A surface that mixes exposed hydrophobic side chains with charged ones poses two problems at once: a binder has to cover the greasy parts without stranding a charge away from water. This site on the glycine cleavage system H protein from Agaricomycetes was such a surface, formed by strands and neighbouring loops.

Target sequence: MFSVLRQVSRTGSFRPRYTEAHEAISFDDSSKLGTVYITDYAQSSLGDVVFVELAKVGEKVEKGDNIGAVESVKAASDIYAPVSGVVKEINEALNSQPGLLNKSPEDKGWLCKIEVSDPSEVESLMTEEQYVEHCKCPGA

Starting minibinder, 92 residues: PSEEERERILLERLQAEAPSLEPLREQVKDILYFFKERGAKGLAKKLREARAEAKNALRERLAEAESDEEIDEAREAYMERMEELIREGRAQ

Predicted structure:
Amino acid sequence: MFSVLRQVSRTGSFRPRYTEAHEAISFDDSSKLGTVYITDYAQSSLGDVVFVELAKVGEKVEKGDNIGAVESVKAASDIYAPVSGVVKEINEALNSQPGLLNKSPEDKGWLCKIEVSDPSEVESLMTEEQYVEHCKCPGA
Amino acid sequence: PSEEERERILLERLQAEAPSLEPLREQVKDILYFFKERGAKGLAKKLREARAEAKNALRERLAEAESDEEIDEAREAYMERMEELIREGRAQ
């Protein structure tokens, strides 16, 4: 949708892709790094986050592997790798400020960065449009 | 108490307990990493599921606790379960 004040973002942000479990990955095809986070929808559903378990730098992961967990007042939920690769960075600020997942899930609350081994896996994930439709389905 | 007040109280209790439970959490994380490095995905999945069940039980008991003694009992039950998982994981 176009508007007079349309928001144009070309700085470090690529079109994110999504999983059914509400993980998102913003992939930079020049560096092969994908930044993994949870969506605003997911943090809203979780409620207040108490603790975040992060992956280990250097860990090799396959798509669908468990790479962490989020514990909130409502539940403990696992985080799964949206793609295969090697964990290159983790957001250590979440160790002392887990509430960043609530306040800034899609920016400051990023979880990890994965050096993607197979970029075609990124293309297989849901587009933003598909993800929005996924969130509209009746779900408990 | 309102639903919002109950959630606020539960948040405070979970935050208060988190530091003392950190050593057990780190030990389980190390076992999970070890399983992953060996390709023991089934063992890792079972351990994560059992840990999640233990944490959900803690959350429920902390939400229902009406005294400091009940809070202590909930924490102790969780710690005992986690220690059991650690012993089982190391024996693999």

All structures and binding effects here came from computation, not measurement. Each step swapped binder residues in the incumbent, the best design so far, and swaps were carried forward only where stated.

## Step 1: positions 25 and 41

The swaps were arginine 25 to serine and lysine 41 to asparagine. Arg25, in helix 1, had lain against target Phe51 and paired with Glu71; Lys41, in helix 2, had paired with target Glu62. The variant was predicted to bind far less strongly than the incumbent. It could not be placed reliably, plausibly because both salt bridges were gone.

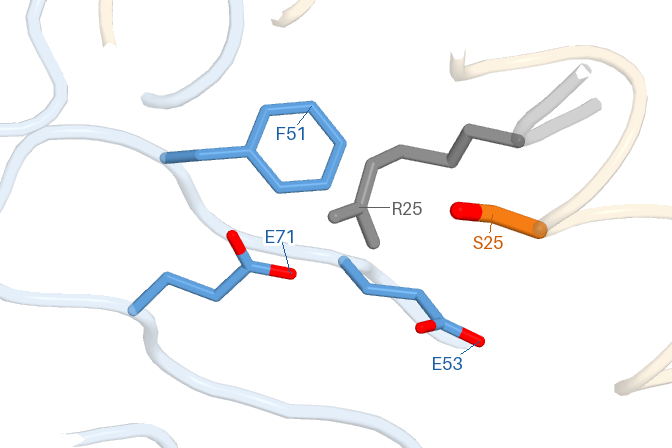
Arginine 25 to serine near target Phe51, Glu53 and Glu71, with the old side chain gray, the new orange and target residues blue. Throughout, dashed lines are the polar contacts of just the one model drawn; the discussion ignores those that don't recur across predictions.

## Step 2: positions 22 and 34

Glutamate 22 went to methionine and phenylalanine 34 to alanine. Neither helix 1 residue had touched the target consistently. The change helped predicted binding, and this became the incumbent. Met22 settled against target Phe51, while Ala34 made no lasting contact. Covering the aromatic ring probably helped, though the swaps were not tested separately.

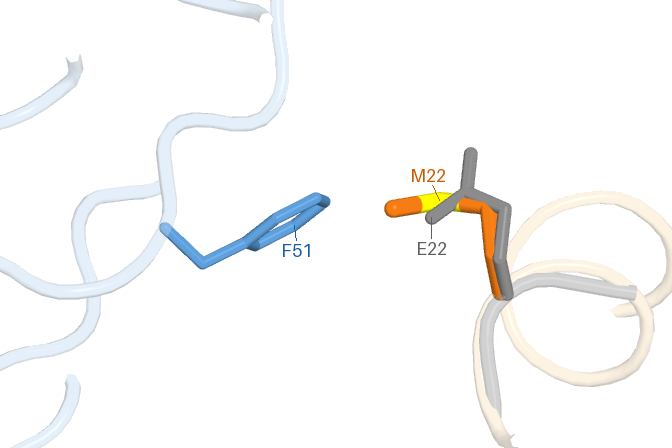
Glutamate 22 to methionine near target Phe51.

## Step 3: positions 22, 51 and 59

Methionine 22 went to leucine, arginine 51 to methionine and arginine 59 to aspartate. Met22 had covered target Phe51. In helix 2, Arg51 had paired with target Glu53, and Arg59 had lain along target Val73 and Lys74, hydrogen bonding to their backbone. The variant was computed to bind far worse. No dependable arrangement emerged; losing both arginines' polar contacts was a likely cause.

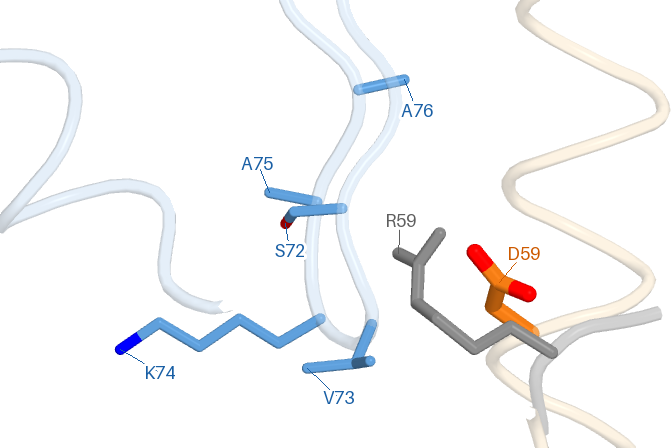
Arginine 59 to aspartate near target Ser72 through Ala76.

## Step 4: positions 48 and 59

The swaps were arginine 48 to valine and arginine 59 to methionine. Arg48, in helix 2, had touched target Asn66 and paired with Asp78; Arg59 had held the target's Val73–Lys74 loop. The change badly hurt modelled binding. Val48 lost contact and Met59 only leaned on target Val73, suggesting that nonpolar groups could not replace the salt bridge and hydrogen bonds.

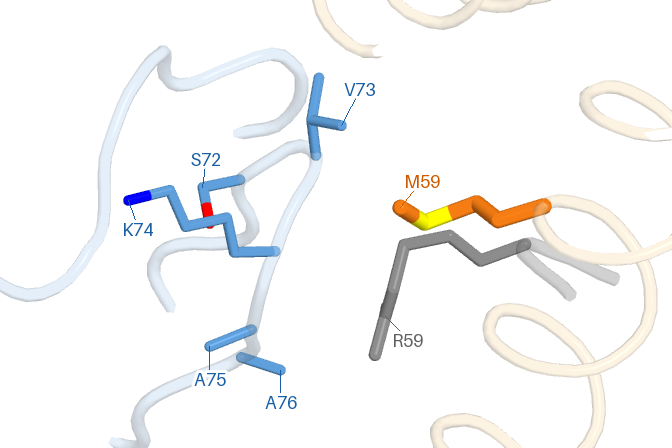
Arginine 59 to methionine near target Val73 and Lys74.

## Step 5: positions 22, 25 and 36

Methionine 22 and arginine 25 each went to tyrosine, and lysine 36 to arginine. The first two had touched target Phe51, with Arg25 also bridging Glu53 and Glu71; Lys36, in helix 1, had paired with target Glu59 and Asp65. Predicted binding was far weaker than the incumbent's. The placement was uncertain, but two bulky rings may have crowded each other while sacrificing Arg25's charge.

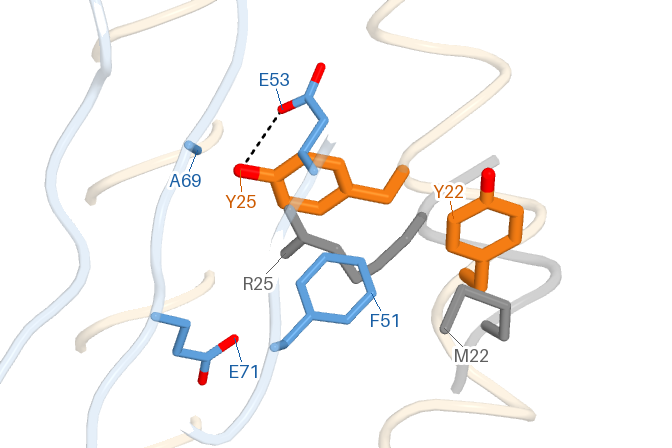
Arginine 25 and methionine 22 to tyrosine near target Phe51, Glu53 and Glu71.

## Step 6: positions 10, 15 and 51

Leucine 10 went to lysine, glutamine 15 to asparagine and arginine 51 to glycine. In helix 1, Leu10 had grazed target Val73, and Gln15 target Val50; Arg51 had paired with target Glu53. The variant was expected to bind far worse. It found no convincing position, perhaps because glycine removed a salt bridge and loosened helix 2.

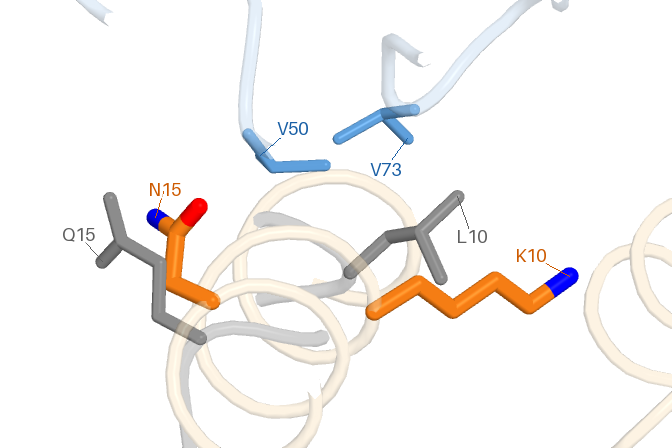
Glutamine 15 to asparagine and leucine 10 to lysine near target Val50 and Val73.

## Step 7: positions 33, 51 and 73

The swaps were tyrosine 33 to phenylalanine, arginine 51 to methionine and glutamate 73 to lysine. Tyr33, in helix 1, had rested on target Lys56 and Glu59, and Arg51 had bridged to target Glu53; binder Glu73, in helix 3, had no partner. The change hurt predicted binding. Phe33 kept the ring's contacts, while Met51 and Lys73 engaged nothing. Lost salt bridges, including binder Arg48's to target Asp78, seemed the likeliest cost.

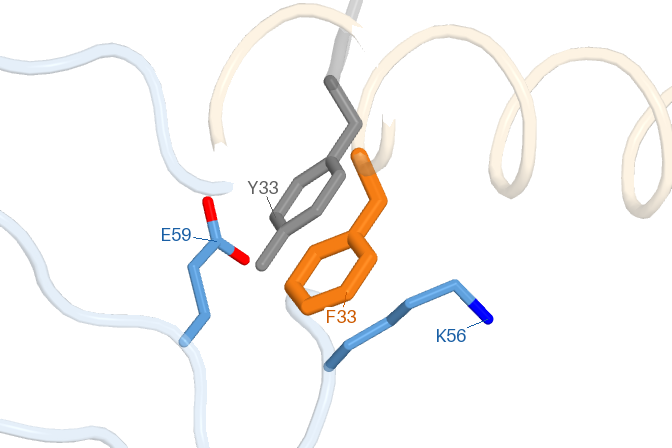
Tyrosine 33 to phenylalanine near target Lys56 and Glu59.

## Step 8: positions 25, 36 and 41

Arginine 25 went to asparagine, and lysines 36 and 41 to tyrosine. Together they had paired with target Glu53, Glu71, Glu59, Glu62 and Asp65. The modelled variant seemed to bind far less strongly than the incumbent. Its docking was unresolved, probably because so much charge complementarity had been removed.

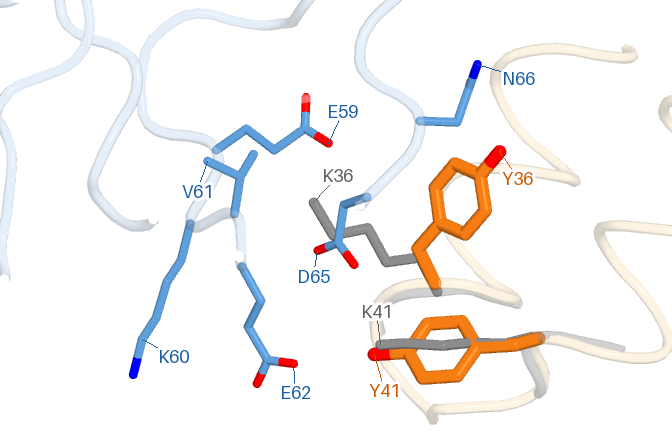
Lysines 36 and 41 to tyrosine, overlaid on the earlier design's pose, near target Glu59, Glu62 and Asp65.

## Step 9: positions 7 and 51

The swaps were glutamate 7 to arginine and arginine 51 to proline. Glu7, in helix 1, had brushed target Val73 and Lys74; Arg51 had paired with target Glu53. The change severely hurt computed binding. No trustworthy complex formed. Proline could not keep the salt bridge and may have kinked helix 2.

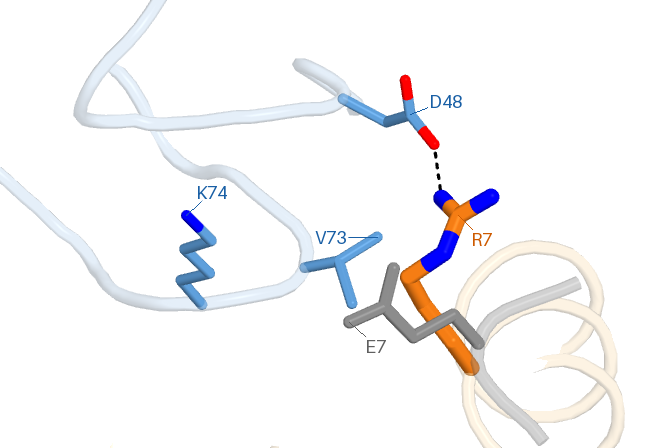
Glutamate 7 to arginine near target Asp48, Val73 and Lys74.

## Step 10: positions 15, 22 and 51

Glutamine 15 went to isoleucine, methionine 22 to arginine and arginine 51 to isoleucine. Their respective target partners had been Val50 (faintly), Phe51 and Glu53. The variant was predicted to bind far worse. Ile15 still grazed target Val50, Arg22 merely brushed target Asn95, and Ile51 had no partner. Giving up both ring cover and a salt bridge probably explained it.

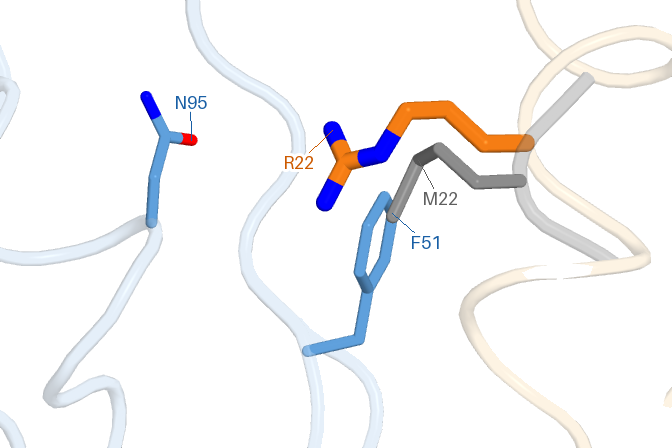
Methionine 22 to arginine near target Phe51 and Asn95.

## Step 11: positions 25 and 59

Arginine 25 went to asparagine and arginine 59 to valine. The former had engaged target Phe51, Glu53 and Glu71, the latter target Val73 and Lys74. Computed binding fell far below the incumbent's. Asn25 kept only the ring contact, Val59 disengaged, and the binder shifted, suggesting that the arginines had helped hold it in register.

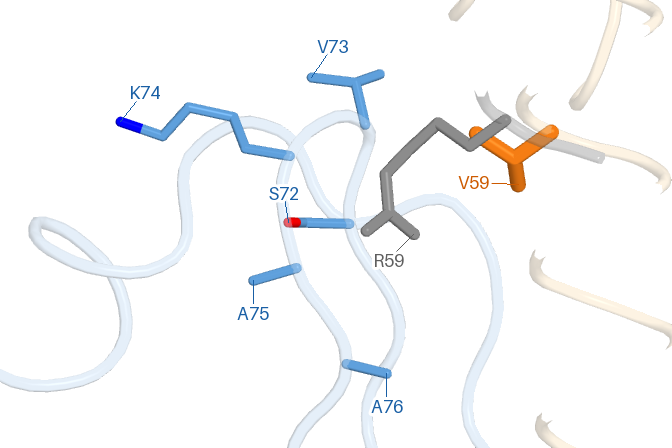
Arginine 59 to valine near target Val73 and Lys74.

## Step 12: positions 25 and 29

The swaps were arginine 25 to glycine and lysine 29 to methionine. Arg25 had met target Phe51, Glu53 and Glu71; Lys29, a turn along, had touched target Glu53 and hydrogen bonded to Leu54's backbone. The change greatly hurt predicted binding. The binder's position became indeterminate, possibly through lost positive charge and a more flexible helix.

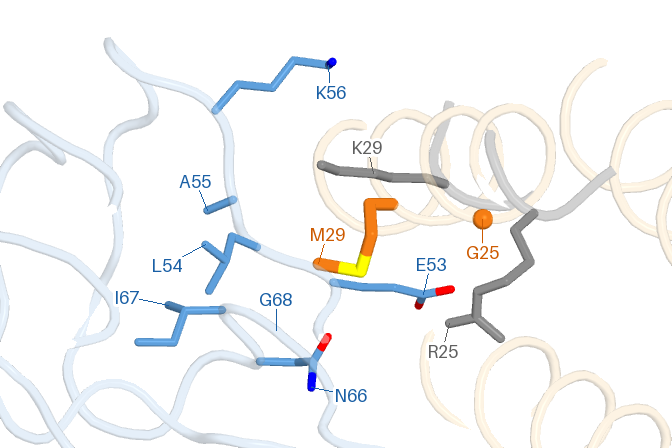
Lysine 29 to methionine and arginine 25 to glycine near target Glu53 and Leu54.

## Step 13: positions 14 and 51

Leucine 14 went to histidine and arginine 51 to methionine. Leu14, in helix 1, had nestled against target Val50 and Val73; Arg51 had paired with target Glu53. The variant was modelled to bind far worse. New contacts could not be assigned, but a polar ring between valines may have compounded the missing salt bridge.

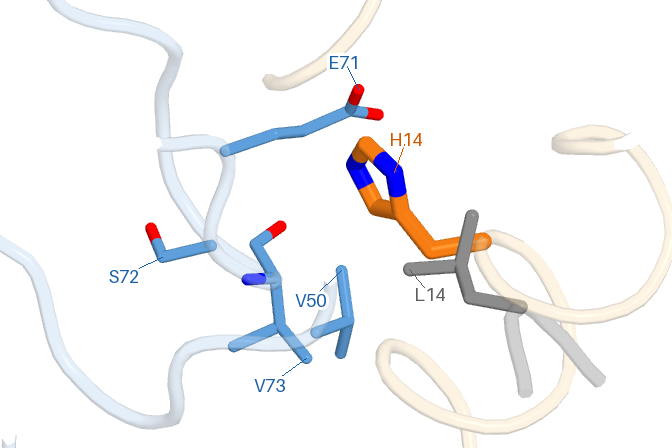
Leucine 14 to histidine near target Val50 and Val73.

## Step 14: positions 48 and 51

Arginine 48 went to lysine and arginine 51 to asparagine. The first had engaged target Asn66 and Asp78, the second target Glu53. The variant was expected to bind far less strongly than the incumbent. Lys48 only skimmed target Asn66, and Asn51 target Glu53. Both salt bridges vanished, hinting that reach mattered alongside charge.

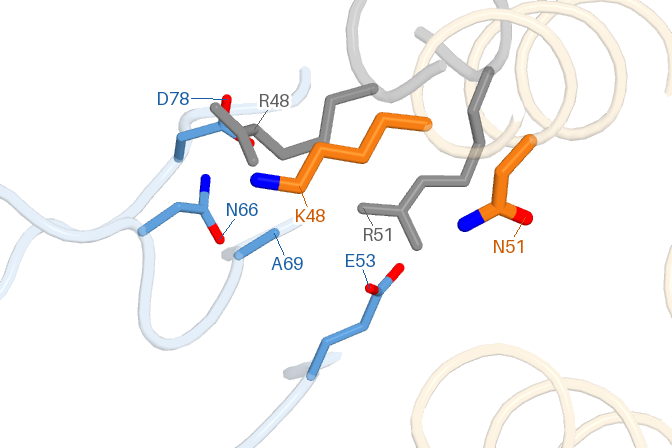
Arginine 48 to lysine and arginine 51 to asparagine near target Glu53, Asn66 and Asp78.

## Step 15: positions 8 and 15

Arginine 8 and glutamine 15, both in helix 1, went to glutamate. Arg8 had lacked a regular partner, and Gln15 had grazed target Val50. The change hurt modelled binding. Glu8 stayed unengaged; Glu15 touched target Val73 but sat near target Asp48, so repulsion was a likely cause.

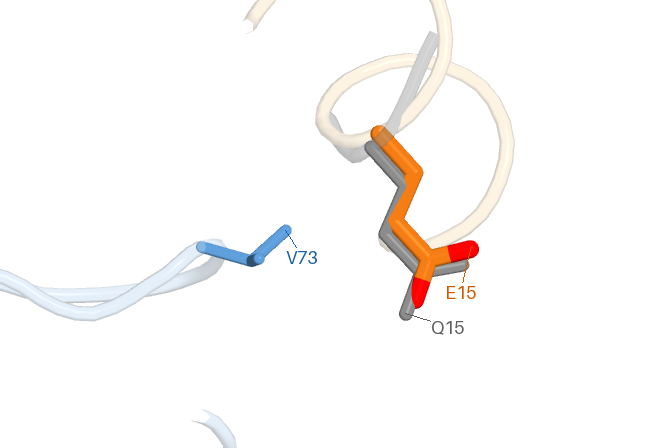
Glutamine 15 to glutamate near target Val73, with the old binder overlaid on the new pose.

## Step 16: positions 25, 33 and 48

Arginine 25 went to phenylalanine, tyrosine 33 to isoleucine and arginine 48 to methionine. The arginines had paired with target Glu53, Glu71 and Asp78; Tyr33 had rested on target Lys56 and Glu59. The variant was computed to bind far worse. The replacements touched target Phe51, Glu59 and Asn66 respectively, but neither this nor new polar contacts elsewhere appeared to repay the lost salt bridges.

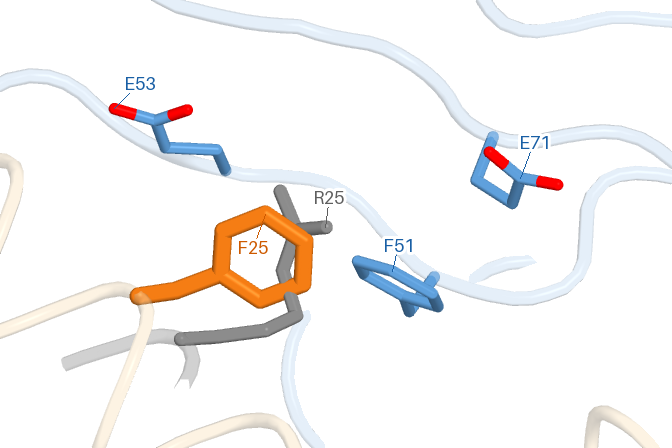
Arginine 25 to phenylalanine near target Phe51, Glu53 and Glu71.

## Step 17: positions 41 and 51

The swaps were lysine 41 to arginine and arginine 51 to lysine. Lys41 had paired with target Glu62 and Asp65, and Arg51 with target Glu53. Predicted binding was weaker than the incumbent's. Lys51 kept its bridge, but Arg41 disengaged and binder Arg48 lost target Asp78. With charge unchanged, side chain geometry was probably responsible.

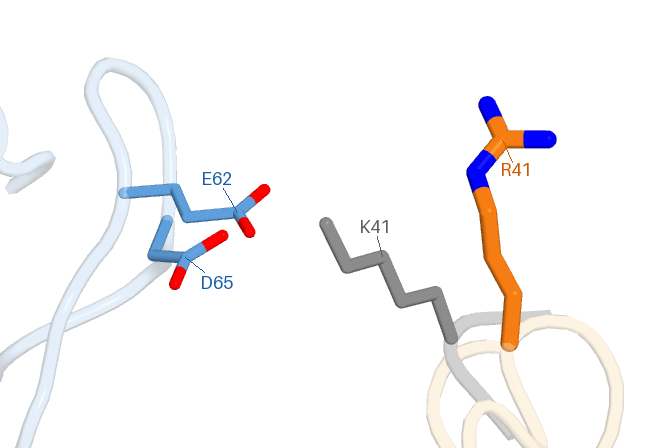
Lysine 41 to arginine near target Glu62 and Asp65.

## Step 18: positions 17, 55 and 56

Glutamate 17 went to valine, lysine 55 to phenylalanine and asparagine 56 to aspartate. Only Lys55, in helix 2, had held a partner, forming a salt bridge with target Glu71. The change greatly helped predicted binding, and this became the incumbent. Phe55 lay against target Phe51, Glu71 and Ser72, and binder Ala18 and Leu21 also closed onto that target ring. Val17 stayed unengaged and Asp56 grazed target Ala76. A fuller hydrophobic cluster likely outweighed the lost bridge, although no swap was isolated.

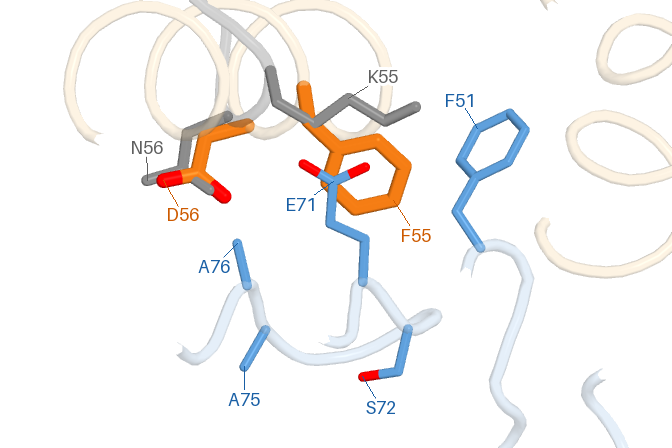
Lysine 55 to phenylalanine and asparagine 56 to aspartate near target Phe51, Glu71, Ser72 and Ala76.

## Step 19: positions 55 and 59

Phenylalanine 55 went to histidine and arginine 59 to phenylalanine. Phe55 had covered target Phe51, Glu71 and Ser72; Arg59 had held target Val73 and Lys74. The variant was predicted to bind far worse. His55 hydrogen bonded to target Glu71 but left Phe51, as did binder Leu21, and Phe59 touched only target Val73. The thinner cluster and missing backbone bond probably both contributed.

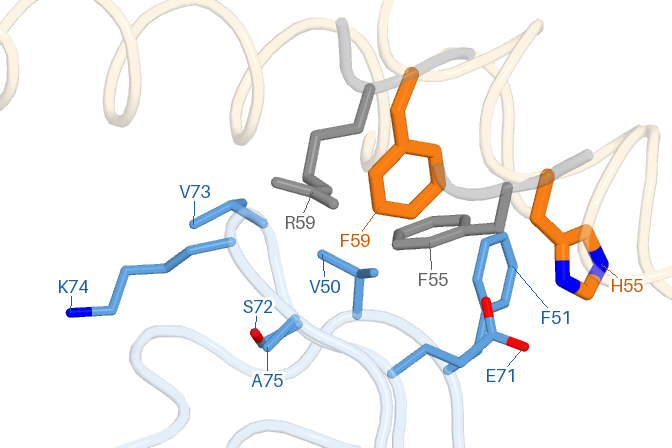
Phenylalanine 55 to histidine and arginine 59 to phenylalanine near target Phe51, Glu71, Val73 and Lys74.

## The resulting design

The best design came from step 18 and was predicted to bind far better than the start. It carried Met22 and Ala34 from step 2, plus Val17, Phe55 and Asp56.

Final sequence: PSEEERERILLERLQAVAPSLMPLREQVKDILYAFKERGAKGLAKKLREARAEAFDALRERLAEAESDEEIDEAREAYMERMEELIREGRAQ

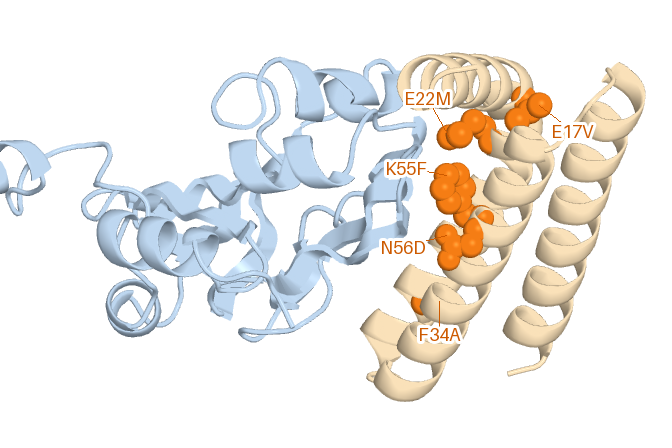
The final complex, with the target pale blue, the binder pale orange and side chains differing from the start as orange spheres.

## What the predictions favored

The predictions favored nonpolar cover for target Phe51, supplied by binder Ala18, Leu21, Met22 and the aromatic Phe55, with binder Leu10, Leu11 and Leu14 around target Val73 and Val50. Around that core they favored long, positive side chains: binder Arg25, Arg48, Arg51, Lys36 and Lys41 met target Glu71, Asp78, Glu53, Glu59 and Asp65 respectively. Binder Arg59 and Tyr33 added hydrogen bonds to the target backbone at Lys74 and Leu54.

Because swaps always came in groups, individual roles remained inferences. Still, every variant replacing binder Arg25, Arg48, Arg51 or Arg59 had weaker predicted binding, even with lysine as the substitute. The predictions also argued against polar groups in the hydrophobic contacts, an acid beside target Asp48, and glycine or proline within the contacting helices.